Our target was a DUF503 domain-containing protein from a Chloroflexota bacterium, or possibly one domain of it. The site spanned a helical surface and the neighbouring loops and strands, and the binder was an antibody Fv. Every structure and binding outcome here was a prediction, with no measured affinities behind it.

The target sequence was: MTVVTVLTVELLIFESASLKDKRSVVRSVLQRTRNKFGVAAAEVDDQDDRTRAKLAFAAISSDSQISHANAQKVIEFLERERLDCQLGEVSTETFSL

The starting heavy and light chains were: VH: EVQLQQSGAELVKPGASVKLSCTASGFTISDHNLHWVKQRPEQGLEWIGRINLYKGTTKYDPKFQGKATITADTSSNSAYLQLSSLTSEDTAVYYCSRNGLLGGLRYWGQGTLVTVSA VL: DIQMTQSPSSLSASLGGKVTITCKASQDVFNEVAWYQHKPGKGPRLLIHYDNSLEPGIPSRFSGSGSGRDYSFSISNLEPEDIATYYCLQYFYGITFGGGTKLEIK

Folding the sequences together gives this model.
Amino acid sequence: MTVVTVLTVELLIFESASLKDKRSVVRSVLQRTRNKFGVAAAEVDDQDDRTRAKLAFAAISSDSQISHANAQKVIEFLERERLDCQLGEVSTETFSL
Amino acid sequence: EVQLQQSGAELVKPGASVKLSCTASGFTISDHNLHWVKQRPEQGLEWIGRINLYKGTTKYDPKFQGKATITADTSSNSAYLQLSSLTSEDTAVYYCSRNGLLGGLRYWGQGTLVTVSA
Amino acid sequence: DIQMTQSPSSLSASLGGKVTITCKASQDVFNEVAWYQHKPGKGPRLLIHYDNSLEPGIPSRFSGSGSGRDYSFSISNLEPEDIATYYCLQYFYGITFGGGTKLEIK
């Protein structure tokens, strides 16, 4: 059984002075989450917005509790005060394949 | 330019309370975390806590629960640290700070000296 | 809660020399470590964030490295202006400073 939990988050970078600054933050977040949690990660919307990014993450497992727990670890990581940005809307959806 | 301007030195008696201010310019405090840090002579730096106005939350180091209260006023673009039931242990320089874009406490106020003396 | 154990508490070194300061976290902090210089009468100065990323305007003779729980900070080619107290900070779980290292130049 293959289970995928898709996590979608809004990242708010209020003091971003440019698209270059926003993309630097997004690149850092995507790299850190991939390396730490082994998830697939991408920016999926608002690519041209200087202060907002929509990010998606996918956690795959044979067990829905495990895939959901892995997505929660990503949420907890993003909610820590390590960057000068805020976590906005968060949604999860789990799929059996 | 991001700047954090802190209130002047305080000389206070044991058992009293004091409220320190930190006024921001070059950014809007409601969009950021603002932190307070204590520095005692020979004791180093200690994180007190932070306020997040966007989420409406505060967080404190456990050793400052009940001692420190962090508030803010968006109309004056200022954050405040209130210290209660002052003792000689509270004699210190207190800093306000804000995160940098990619991490760390990058922006610092000049510090406010609080002296607790009988 | 994460503890940061910084060593040594004080250091004496010669001009032009090199010093290394270490911090050990009580648990993995995933490179979320910063290093600060603090001089009397001034606010702390951020030197390095995210383990080894040098802040703009900071000389390259300052460096950081580490992973997991173990982090190091080095100053090469010591100058008189480097006399200060240095702190590590973790910002992965809340914020915790190390105990500080007082650097003297002999």

Numbering ran sequentially along each chain, rather than by an antibody convention. On the target, the helices presented V25 and the basic R32 and K36. One loop carried F14 and E15, another ran from R80 to D84, and L12 and Q86 lay in strands. Each variant was compared with the parent sequence, meaning the best design up to that point.

We begin in CDR-L3 with light F92D, which was predicted to bind more tightly than the parent sequence. The phenylalanine had rested against target R80, its backbone hydrogen-bonded to R82. The aspartate formed a salt bridge with target K36 and a backbone hydrogen bond to R80, while heavy N99 gained contact with target L83. A small acid plausibly suited this basic patch, and the substitution was carried forward.

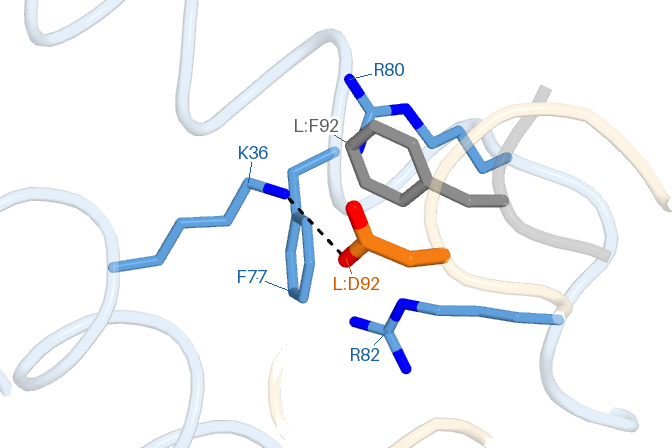
Light F92D near target K36, R80 and R82, with the old side chain gray, the new one orange and target residues blue. These views use one predicted model apiece and draw its polar contacts as dashes; the text follows the consensus of the predictions, so the two can differ.

Light E32F, in CDR-L1, seemed to diminish the predicted affinity. The glutamate had formed salt bridges with target R32 and R82. Phenylalanine lay against those arginines and reached target F77, but the added packing apparently could not repay the lost charge pairing.

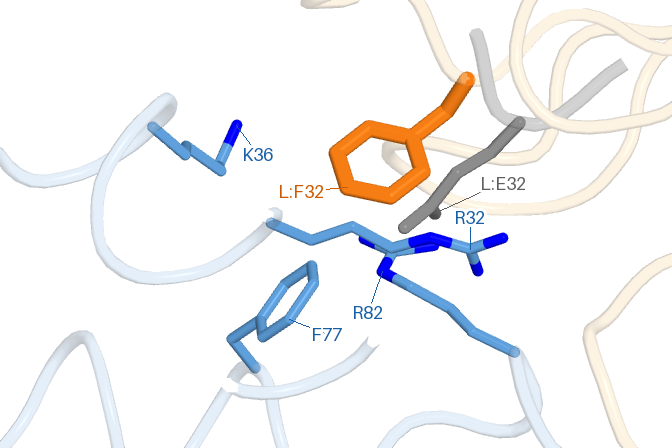
Light E32F with target R32, K36, F77 and R82.

Introduced into the binder, light D92W gave a lower computed affinity. Tryptophan kept the backbone hydrogen bond to target R80 and leaned on K36 and F77, but gave up the salt bridge to K36. Again, an aromatic ring appeared to be a poor trade for an acid facing these basic residues.

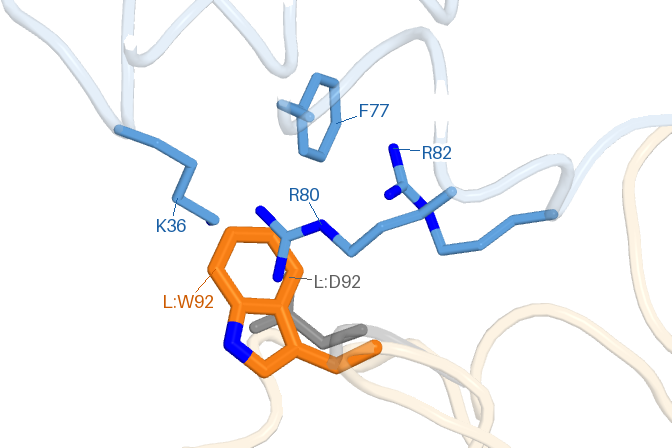
Light D92W with target K36, F77, R80 and R82.

Heavy G100R, in CDR-H3, was expected to leave the binder holding the target far less tightly. The glycine had made a backbone-to-backbone hydrogen bond with target D84, and with arginine no reliable binding arrangement emerged. An arginine near an aspartate might sound attractive, but so close a backbone approach may have left little room for it.

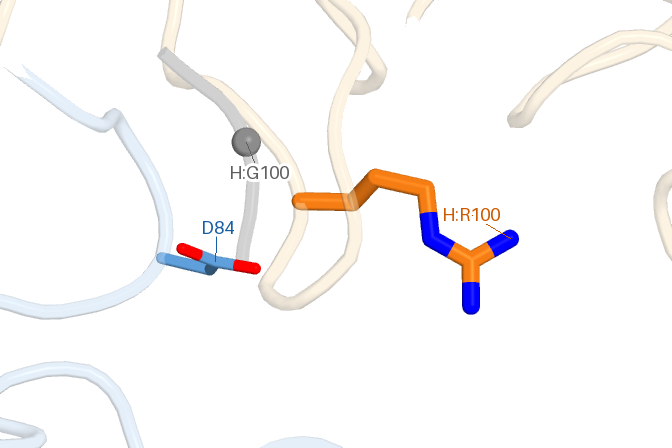
Heavy G100R with target D84.

For heavy R98V, in the same loop, the prediction was much looser binding than the parent sequence. The arginine had lain against target E15 and formed salt bridges with both E15 and D84. Valine has neither the reach nor the charge to join those acids, which may explain why the complex could not be modelled with confidence.

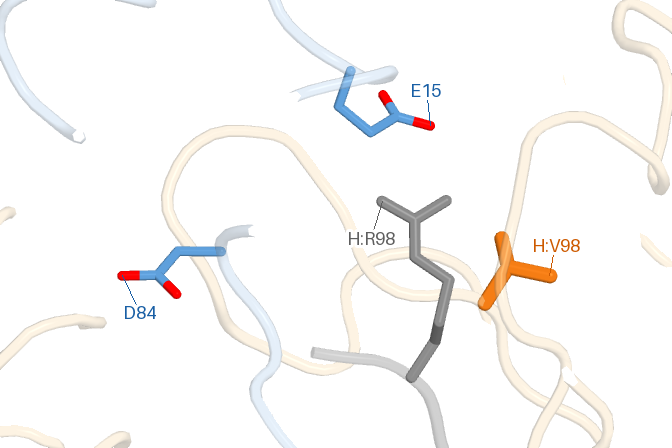
Heavy R98V with target E15 and D84.

Heavy F27I, in CDR-H1, seemed to leave the predicted affinity intact. Both side chains only grazed target E15, suggesting that this position contributed little directly. Elsewhere, light F30 and N31 gained hydrogen bonds to target N35, and light Y50 met target Q31, without a net benefit. The parent sequence was retained.

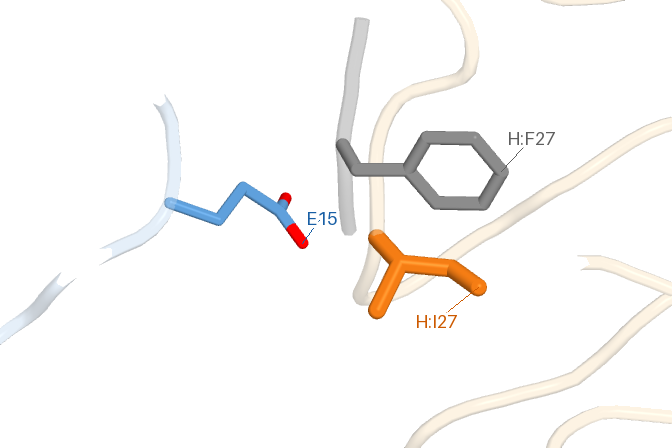
Heavy F27I with target E15, the old binder laid onto the new pose.

With heavy K59L in CDR-H2, the computed affinity was severely compromised. The lysine had only brushed target E81, whereas leucine settled against R80. New contacts appeared at target S16 and L83, but heavy H32 and R98 lost their bonds to target D84, and heavy N99 lost its bond to the E81 backbone. The lysine's slight contact did not explain so large a fall; its charge may have helped position the binder.

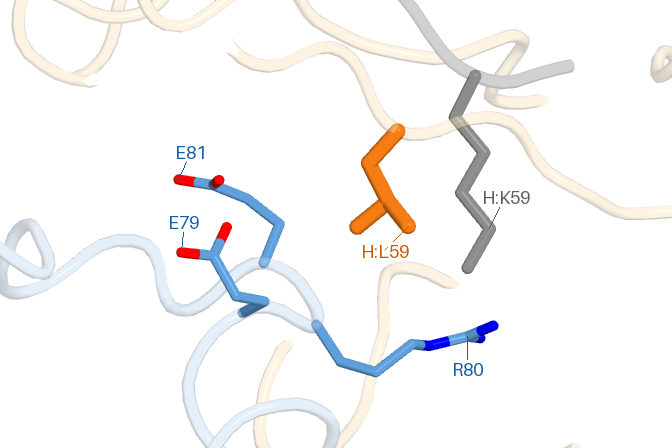
Heavy K59L with target E79, R80 and E81.

Heavy N52S, also in CDR-H2, was predicted to weaken binding. Asparagine had hydrogen-bonded to target Q86, while the shorter serine made no lasting contact. Heavy D31 also lost its backbone bond to Q86, and heavy Y54 came away from target L12. Despite new hydrogen bonds elsewhere, the amide's reach seemed important for seating this part of the binder.

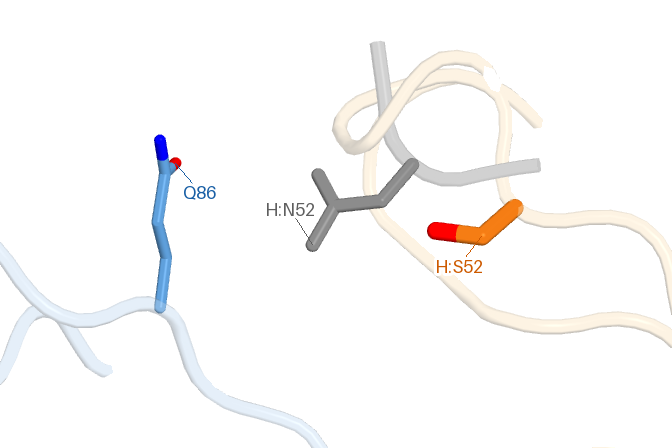
Heavy N52S with target Q86.

Heavy R50Y was expected to bind on a par with the parent sequence. The arginine had formed a salt bridge with target E81 in the starting design, but by now made only a glancing contact. Tyrosine lay against E81 and hydrogen-bonded to it, light Y91 gained a backbone bond to target R82, and heavy N99 left target L83. The exchange looked roughly even and was not carried forward.

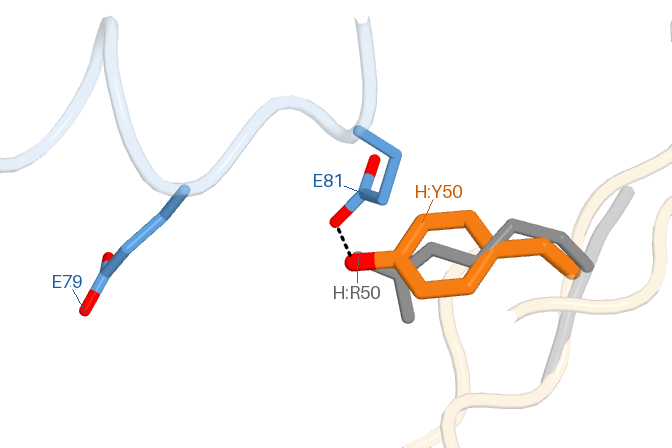
Heavy R50Y with target E79 and E81.

Back in CDR-H1, heavy H32E seemed to reduce the modelled affinity. Histidine had hydrogen-bonded to target E15 and D84, whereas glutamate merely skimmed F14, E15 and Q86. Heavy R98 also lost its salt bridge to D84, although light Y50 gained a hydrogen bond to target S28. Placing an acid among acids presumably replaced attraction with repulsion.

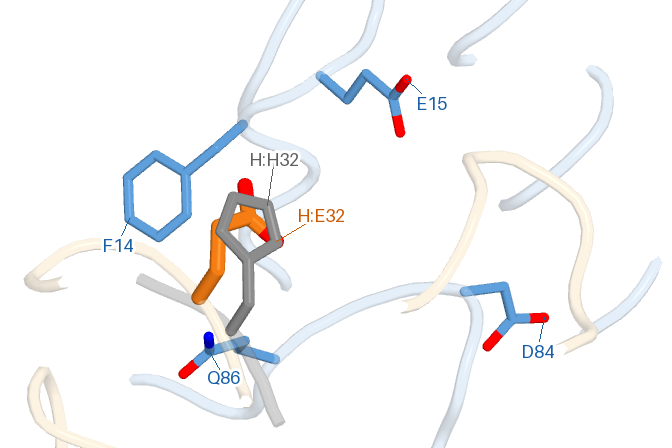
Heavy H32E with target F14, E15, D84 and Q86.

Heavy Y54L, in CDR-H2, gave a weaker predicted affinity. Tyrosine had covered target L12, F14 and Q86, while leucine retained F14 and Q86 but missed L12. The backbone bond from heavy G100 to target D84 disappeared too. Hydrophobicity alone was apparently not enough; the broad ring seemed to fit this surface better.

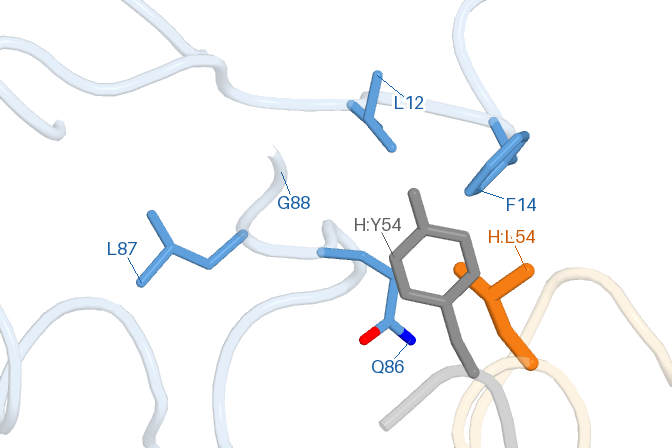
Heavy Y54L with target L12, F14, Q86 and L87.

Heavy G100H was predicted to leave the binder gripping the target less tightly. The glycine's backbone bond to target D84 gave way to faint contacts with R82, L83 and D84. A complex still formed in the model, with heavy G104 gaining a backbone bond to target R82, but the histidine seemed to disturb the loop's close fit.

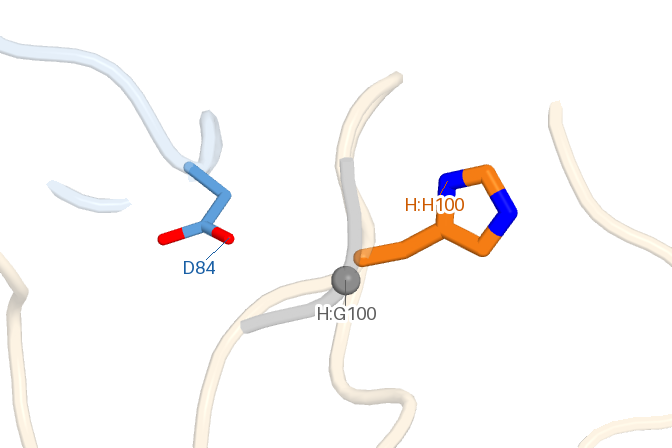
Heavy G100H with target D84.

Light D92N was predicted to bind far more loosely than the parent sequence. Aspartate had supplied the salt bridge to target K36 and a backbone bond to R80, and its neutral counterpart yielded no dependable complex. That pointed to the charge, though charge alone could not explain the severity, since uncharged phenylalanine and tryptophan had both allowed a modelled interface.

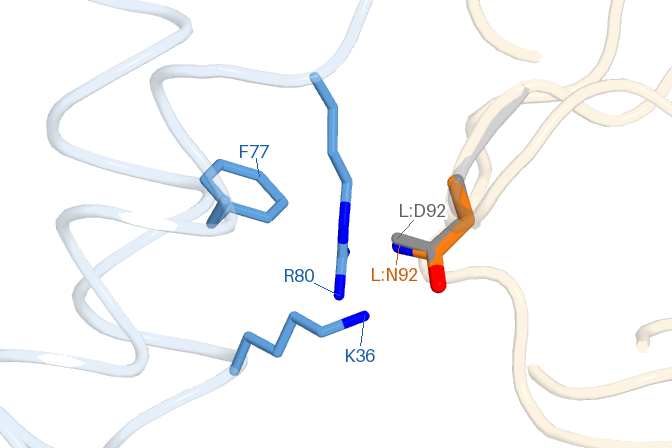
Light D92N with target K36, F77 and R80, the variant laid onto the earlier design's pose.

Heavy G100F seemed to cut the predicted affinity sharply. In place of the glycine's backbone bond to target D84, there was no trustworthy pose to inspect. Arginine, histidine and phenylalanine had now all fared worse than glycine, suggesting a need for its small size or backbone flexibility.

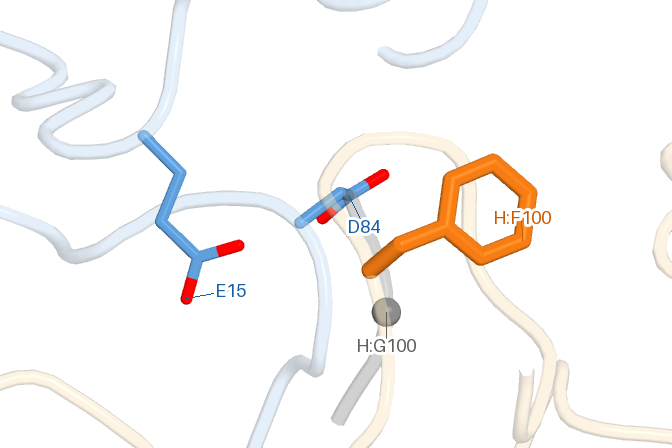
Heavy G100F with target E15 and D84.

Introduced into CDR-H1, heavy D31N gave an improved computed affinity. Both residues rested on target F14 and made a backbone hydrogen bond to Q86, so the direct contacts did not explain the gain. In the starting design, however, the aspartate had sat close to target E15, and a neutral amide may have relieved that repulsion. Heavy N99 also gained a hydrogen bond to the target R82 backbone, and light F30 and N31 bonded to target N35. This variant became the parent sequence.

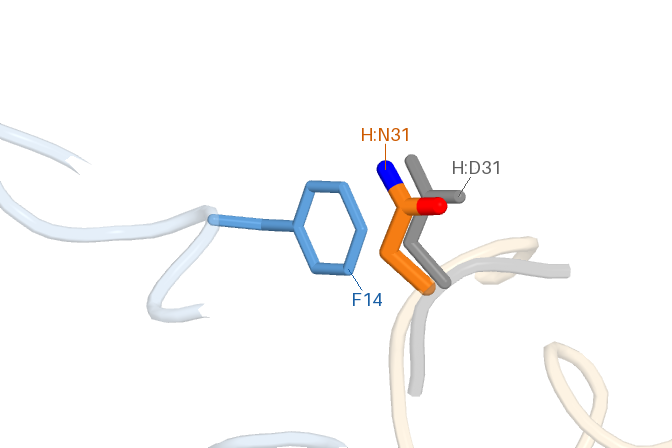
Heavy D31N with target F14.

Light E32S was expected to loosen binding a great deal. Serine scarcely reached target R32 and R82, with which glutamate had formed salt bridges, and light N31 and Y50 lost their hydrogen bonds to target N35. Phenylalanine had at least preserved packing here, whereas serine seemed to sacrifice both reach and charge.

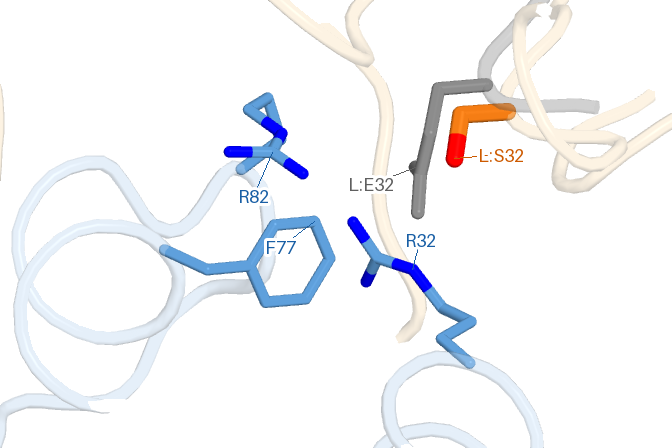
Light E32S with target R32, F77 and R82.

Heavy Y54N was predicted to bind much more weakly than the parent sequence. Of the tyrosine's contacts with target L12, F14 and Q86, asparagine kept only Q86, and heavy N99 lost its bond to the target R82 backbone. Together with the leucine variant, this suggested that predicted binding declined as less of the hydrophobic patch was covered.

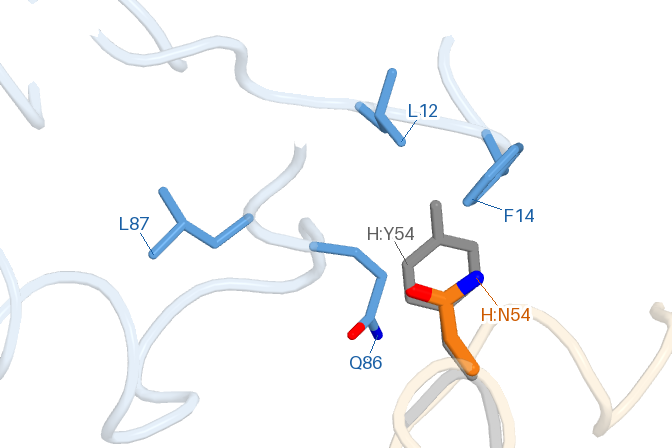
Heavy Y54N with target L12, F14, Q86 and L87.

The best design overall therefore carried light F92D + heavy D31N. It was predicted to bind far better than the starting design, with a confidently modelled interface in which light D92 formed salt bridges with target K36, R80 and R82.

Its sequences were: VH: EVQLQQSGAELVKPGASVKLSCTASGFTISNHNLHWVKQRPEQGLEWIGRINLYKGTTKYDPKFQGKATITADTSSNSAYLQLSSLTSEDTAVYYCSRNGLLGGLRYWGQGTLVTVSA VL: DIQMTQSPSSLSASLGGKVTITCKASQDVFNEVAWYQHKPGKGPRLLIHYDNSLEPGIPSRFSGSGSGRDYSFSISNLEPEDIATYYCLQYDYGITFGGGTKLEIK

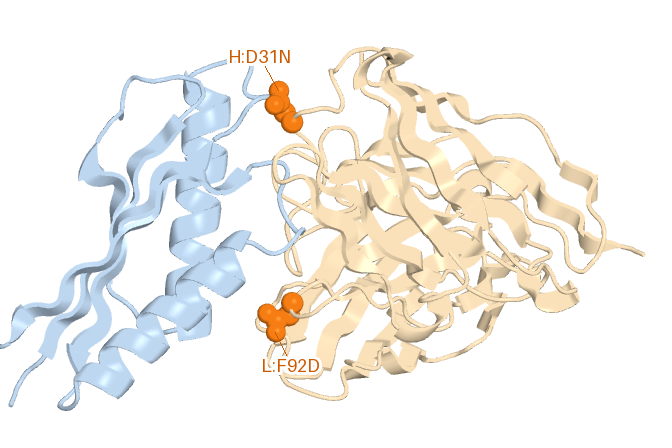
The final complex, with the target pale blue, the binder pale orange and the side chains that differ from the start shown as orange spheres.

So what did this target want? The predictions favored matching each patch with its own chemistry. Facing the basic target residues R32, K36, R80 and R82, they favored acids at light 32 and 92. Facing the acidic E15 and D84, they favored arginine at heavy 98, a hydrogen-bonding histidine at heavy 32 and a neutral amide at heavy 31. Lysine was preferred at heavy 59, where it paired with target E81 in the final model.

For shape, the predictions favored glycine at heavy 100 against the target D84 backbone, an asparagine at heavy 52 long enough to reach target Q86, and a broad aromatic at heavy 54 over target L12 and F14. Heavy L101 and L102 covered target V25 but were never varied, while heavy 27 and 50 each tolerated the substitution tried. What the predictions argued against was acids beside target E15, bulk at heavy 100, smaller side chains at heavy 52 and 54, and trading a salt bridge for extra hydrophobic contact.